# Redesigning a minibinder against a GyrI-like protein

The binder covered a largely nonpolar surface on a GyrI-like domain-containing protein from Comamonadaceae. Aromatic side chains from a target helix and strand formed one patch, while exposed prolines, a leucine and an arginine extended the site.

Target sequence: MSQVLEPEVKDVQPFWIAGAGVRTQNSDEFNPLTAKLPRLWGQFFTAGMGLHTPNRSQDPHVYGLYHGYASKENGLYSVLAGVAVQSAVPGMESVQVQAGRYVVFTAKGPMPQTIVQLWGQVWAYFQGPEAPQRRFGTDFEMYSGTDTVAIHIGIHSTP

The 90-residue minibinder met this surface mainly through its first two helices.

Starting sequence: GFTEEEYKKFLRFVIGMYYYMIIRFAKENPGDEEKERKFAKLFLEQFEESGLFDFDDFDEMAELAKEIFDDEEYELVLKFLRKMKEILEE

All structures and outcomes here were computed, and none was measured in an experiment. Each trial made replacements in the working design, the best binder sequence up to that point.

## Trial 1: L11F+F39V

L11, in binder helix 1, lay against target F45, and F39, in helix 2, rested on target P32 and L33. Swapping in L11F+F39V gave a much stronger predicted binder, which became the working design.

Both new side chains kept the same partners, while binder M17 gained contact with target P38, and binder L42 with target L33. The smaller valine may have let the helices settle, or the new ring may have suited target F45, but neither replacement was tested alone.

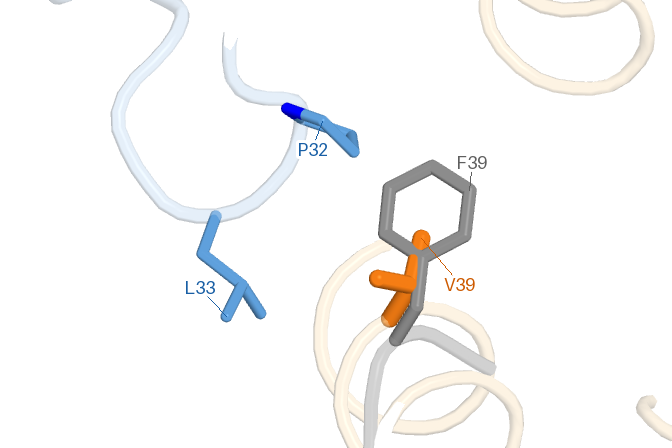
Binder F39V beside target P32 and L33, with the old side chain gray, the new one orange and target residues blue. Dashes in these pictures mark polar contacts in a single prediction; the text counts only contacts that most of the models share.

## Trial 2: G1H+M21G+E49D

The binder's terminal G1 grazed target R56, M21 in helix 1 lay on target P38, and E49 in helix 2 formed a salt bridge with target R39. Following these replacements, predicted binding was greatly reduced, and they were discarded.

H1 made only glancing contacts, G21 left target P38, and D49 kept the salt bridge. Lost packing or a strained reach from the shorter acid could have contributed, but the trial did not separate them.

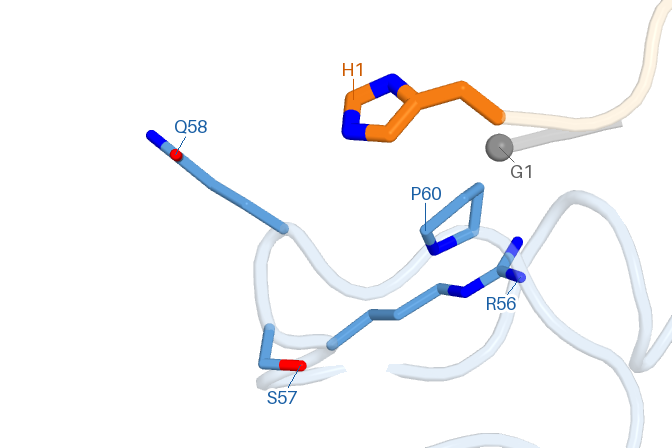
Binder G1H with target R56, S57, Q58 and P60.

## Trial 3: F13M+Q46E+S50I

F13, in helix 1, contacted target M111, P112, I115 and Y143. In helix 2, Q46 lay against target R39, and S50 brushed target T46. With all three replacements in place, modelled binding was stronger, and this became the working design.

M13 retained only target Y143. E46 placed a negative charge beside target R39, while I50 covered target G42 and made a backbone hydrogen bond to target T46. Because glycine leaves a helix surface open, it can accommodate a bulky partner. Both packing and charge may have helped.

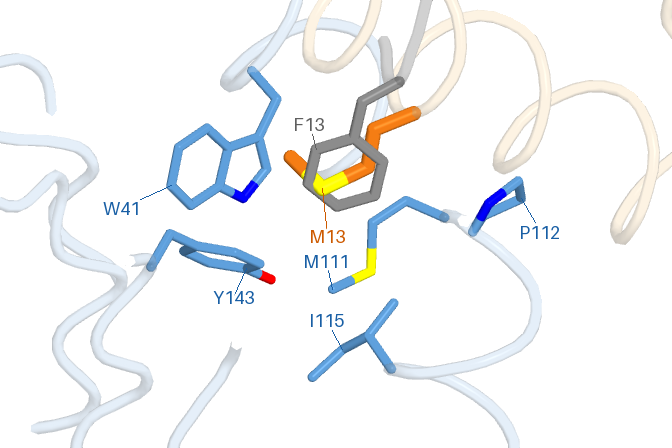
Binder F13M with target W41, M111, P112, I115 and Y143.

## Trial 4: V39I+E46S+E49D

V39 touched target P32 and L33, while E46 and E49 both engaged target R39. The V39I+E46S+E49D form was predicted to grip far less tightly and was dropped.

I39 and D49 kept their partners, but S46 lost target R39, and binder F25 lost target P32. Poorer pairing with the arginine was one plausible cause, and crowding by isoleucine another.

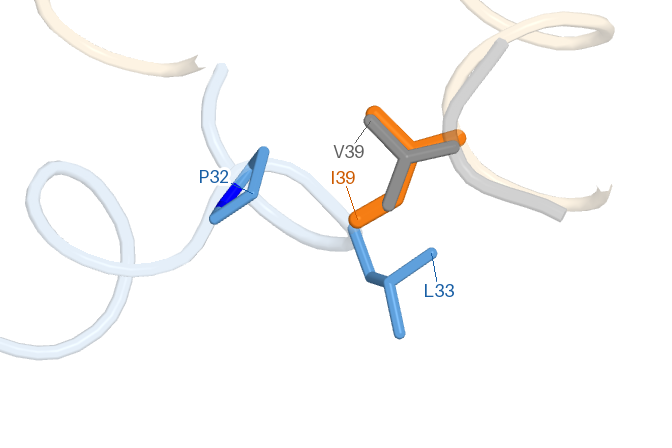
Binder V39I with target P32 and L33.

## Trial 5: R12I

R12, in helix 1, only skimmed target P112. Swapping in R12I left a weaker predicted binder, so arginine stayed.

I12 made no lasting contact, and binder I68 gained a backbone hydrogen bond to target Q113. These changes did not explain the decline, although a long polar side chain may have suited this edge better.

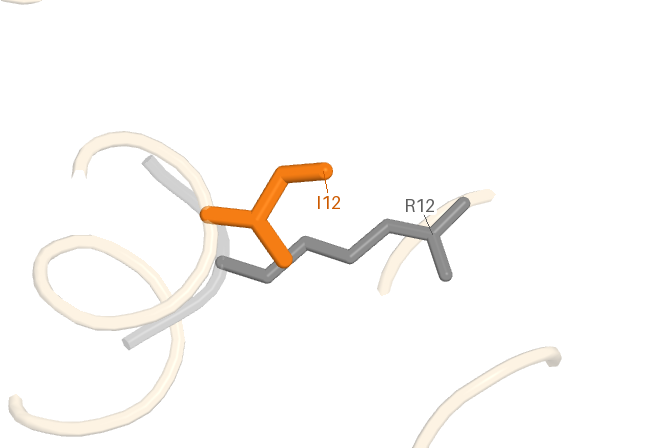
Binder R12I, with no target residue near enough to be drawn.

## Trial 6: G1F+F43V

G1 brushed target L51, and F43, in helix 2, rested on target P32. Following G1F+F43V, computed binding was reduced, and neither was kept.

F1 touched the target only lightly, V43 lost the proline, and binder M21 lost target A35 and P38. Aromatic rings pack well against proline, so removing one may have outweighed the hydrogen bonds gained elsewhere, though G1F could also have contributed.

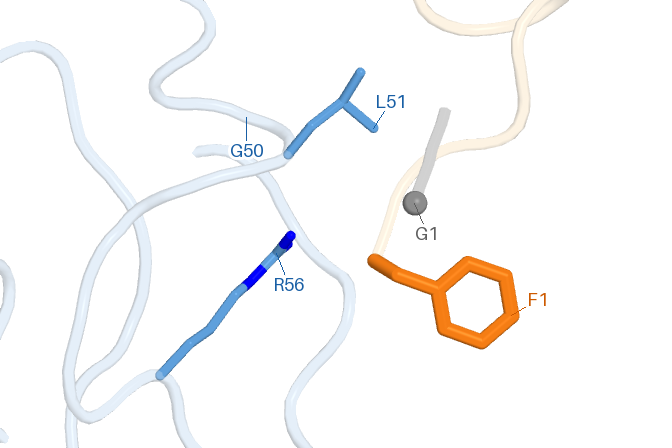
Binder G1F with target G50, L51 and R56.

## Trial 7: M13L+Y20Q+R24A

Along helix 1, M13 touched target Y143, Y20 covered target P112 and V116, and R24 lay on target F30. With these replacements in place, predicted binding was weaker than for the working design, which was retained.

L13 added target M111 and P112, but Q20 lost target V116, and A24 no longer reached the target. Reduced coverage of these nonpolar residues was a likely cost.

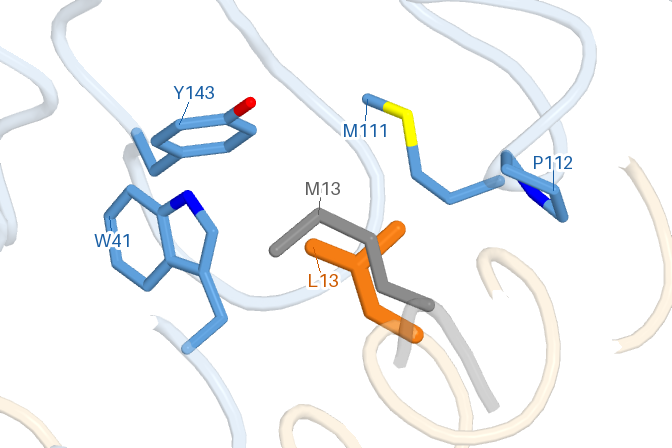
Binder M13L with target W41, M111, P112 and Y143.

## Trial 8: M13L

M13, the partner of target Y143, was next replaced alone. The M13L form was expected to grip about as tightly, and methionine stayed.

Leucine again added target M111 and P112, so extra contacts did not guarantee a gain. The result also pointed to Y20Q, R24A or both as the source of the preceding decline.

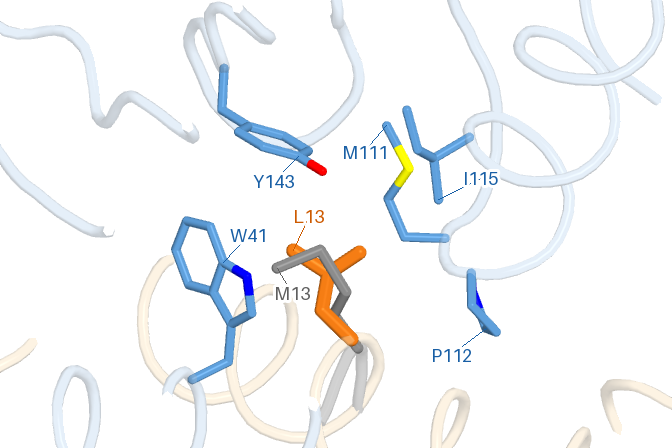
Binder M13L with target W41, M111, P112, I115 and Y143.

## Trial 9: Y20M+E73D

Y20 lay over target P112 and V116, whereas E73, in helix 4, had no consistent partner. Swapping in Y20M+E73D left a roughly equal predicted binder, and the pair was not adopted.

M20 preserved both contacts, and D73 remained unengaged. This suggested that position 20 needed nonpolar bulk more than tyrosine's ring or hydroxyl.

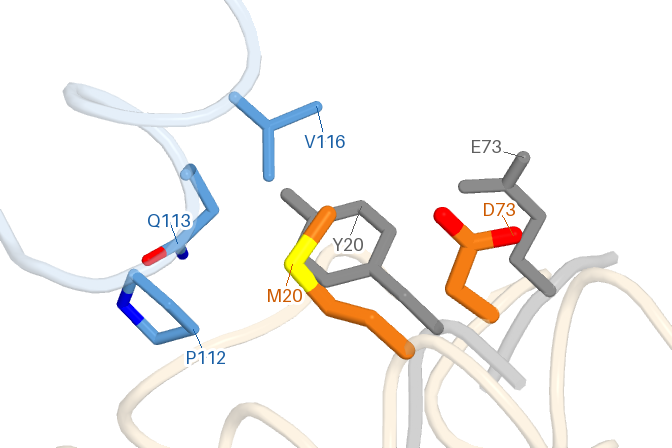
Binder Y20M+E73D with target P112, Q113 and V116.

## Trial 10: F10W+Y20P+K38F

In helix 1, F10 contacted target F45 and V62, and Y20 target P112 and V116. K38, in helix 2, leaned on target L33. Following these replacements, modelled binding fell sharply, and they were rejected.

W10 added target W41 and Y143, but P20 lost both partners, and F38 scarcely reached target L33. Proline cannot donate a backbone hydrogen bond and may have distorted helix 1, although its effect was not isolated.

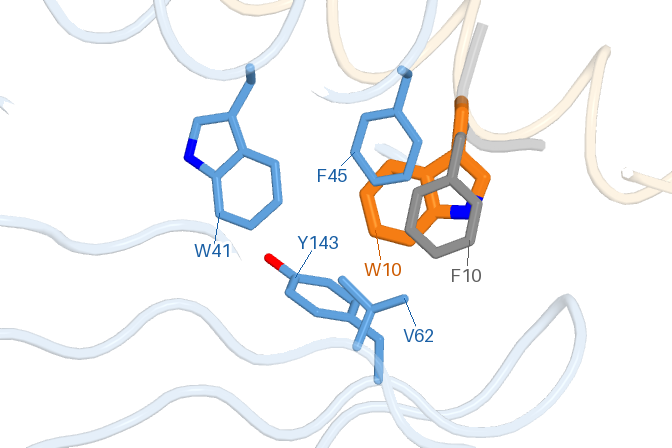
Binder F10W with target W41, F45, V62 and Y143.

## Trial 11: M21G

M21 lay across target P32, A35 and P38. With M21G in place, predicted binding was about the same as for the working design, which kept methionine.

G21 merely grazed target P32, while binder L52 gained target T46. The contacts did not readily explain this tolerance. It cast suspicion on the other replacements in trial 2, though the working design had since changed.

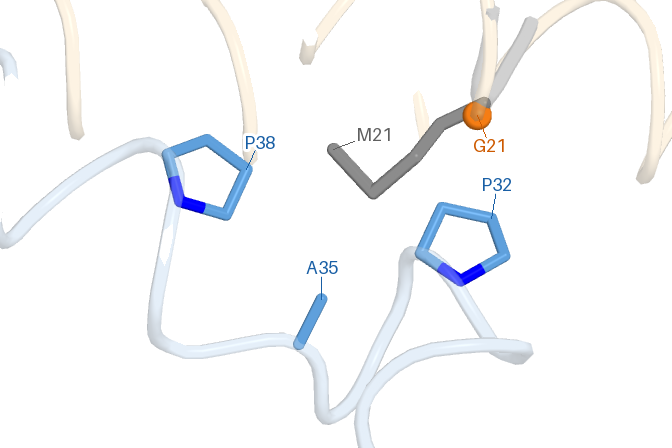
Binder M21G with target P32, A35 and P38.

## Trial 12: F2W+G16E+K35P

F2, in the opening loop, touched target G50 and V62. G16 in helix 1 skimmed target P112, and K35 in helix 2 skimmed target L33. The F2W+G16E+K35P form was predicted to grip far less tightly and was discarded.

The binder could not be placed reliably, so its new contacts were unknown. Glutamate may have crowded the interface, proline may have disrupted helix 2, or tryptophan may have fitted poorly.

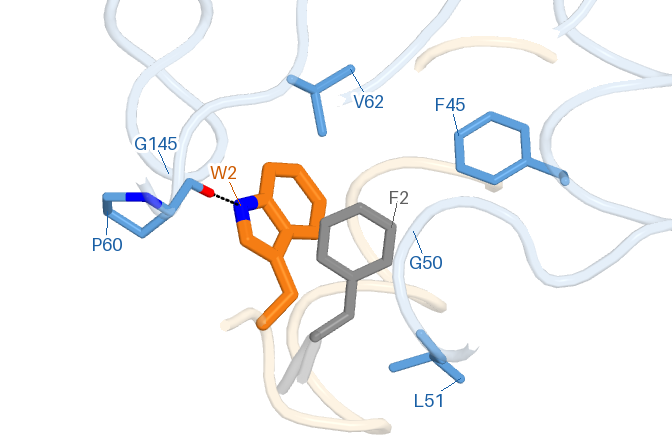
Binder F2W with target F45, G50, L51, P60, V62 and G145.

## Trial 13: L42H

L42, in helix 2, sat against target L33. Swapping in L42H gave a stronger predicted binder, which became the working design.

H42 kept that contact, while binder I50 gained target R39, and binder L52 gained target T46. Histidine offers a flat packing face with polar edges, which may have helped helix 2 settle against the target.

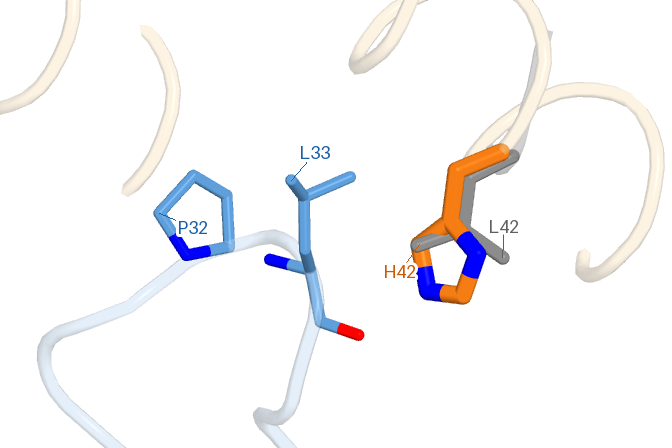
Binder L42H with target P32 and L33.

## Trial 14: G1H+K9Q

G1 lightly touched target L51, and K9, in helix 1, lay against target T146. Following G1H+K9Q, computed binding was essentially unaltered, and the working design stood.

H1 settled onto target L51, and Q9 added target M111. These peripheral contacts apparently brought little net benefit.

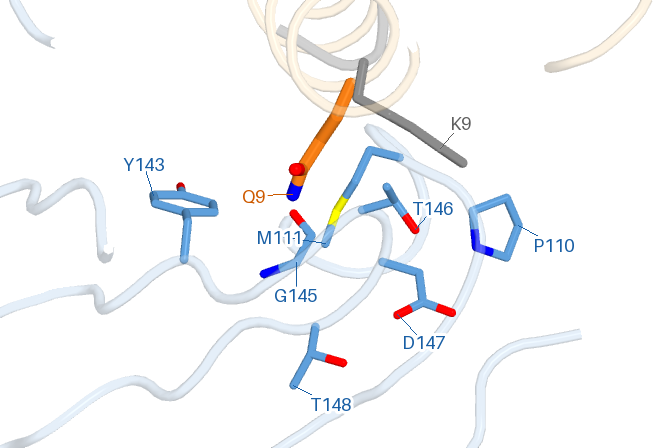
Binder K9Q with target residues including M111, Y143, G145 and T146.

## Trial 15: K35L

K35, in helix 2, had no persistent target contact. With K35L in place, predicted binding about matched that of the working design, so lysine stayed.

L35 just reached target L33, probably burying too little surface to matter. A new hydrogen bond from binder R24 to the backbone of target E29 brought no evident gain.

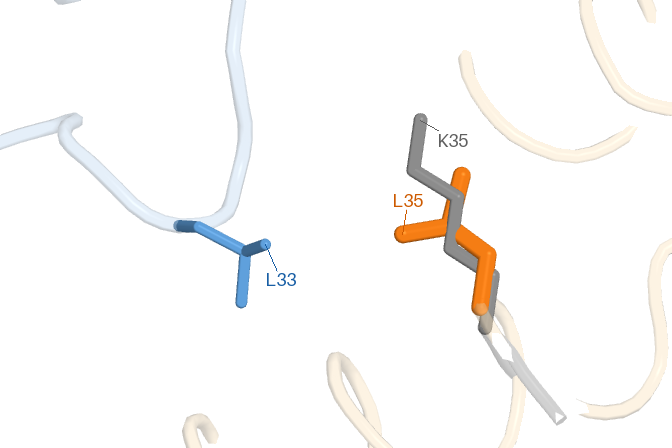
Binder K35L with target L33.

## What the target wants from a binder

The best design came from trial 13 and carried L11F+F13M+F39V+L42H+Q46E+S50I. Its interface was modelled with confidence, and its predicted binding was far stronger than at the start.

Final sequence: GFTEEEYKKFFRMVIGMYYYMIIRFAKENPGDEEKERKVAKHFLEEFEEIGLFDFDDFDEMAELAKEIFDDEEYELVLKFLRKMKEILEE

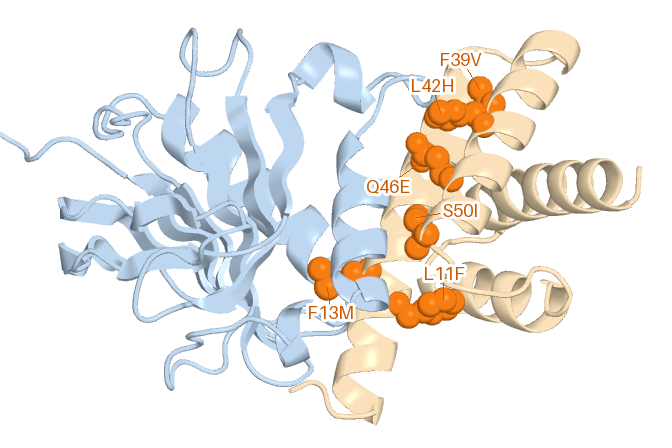
The final complex, with the target pale blue, the binder pale orange and side chains that differ from the start as orange spheres.

The predictions favored a nonpolar face on binder helix 1, with F10, M13, V14 and M17 covering the region around target W41, F45 and Y143. Binder position 13 accepted methionine or leucine, and position 20 accepted tyrosine or methionine over target P112 and V116. Arginine was preferred to isoleucine at position 12, where it finally hydrogen-bonded to the backbone of target M111.

On binder helix 2, the favored combination placed compact V39, polar H42 and aromatic F43 against target P32 and L33, acidic E46 and E49 beside target R39, and nonpolar I50 over target G42. Of these, only H42 was shown to help on its own.

The predictions disfavored combinations that put proline in either helix, shortened the acids facing target R39, trimmed binder F43, or stripped nonpolar coverage from binder positions 20 and 24. Simply adding contacts at the rim brought no predicted advantage.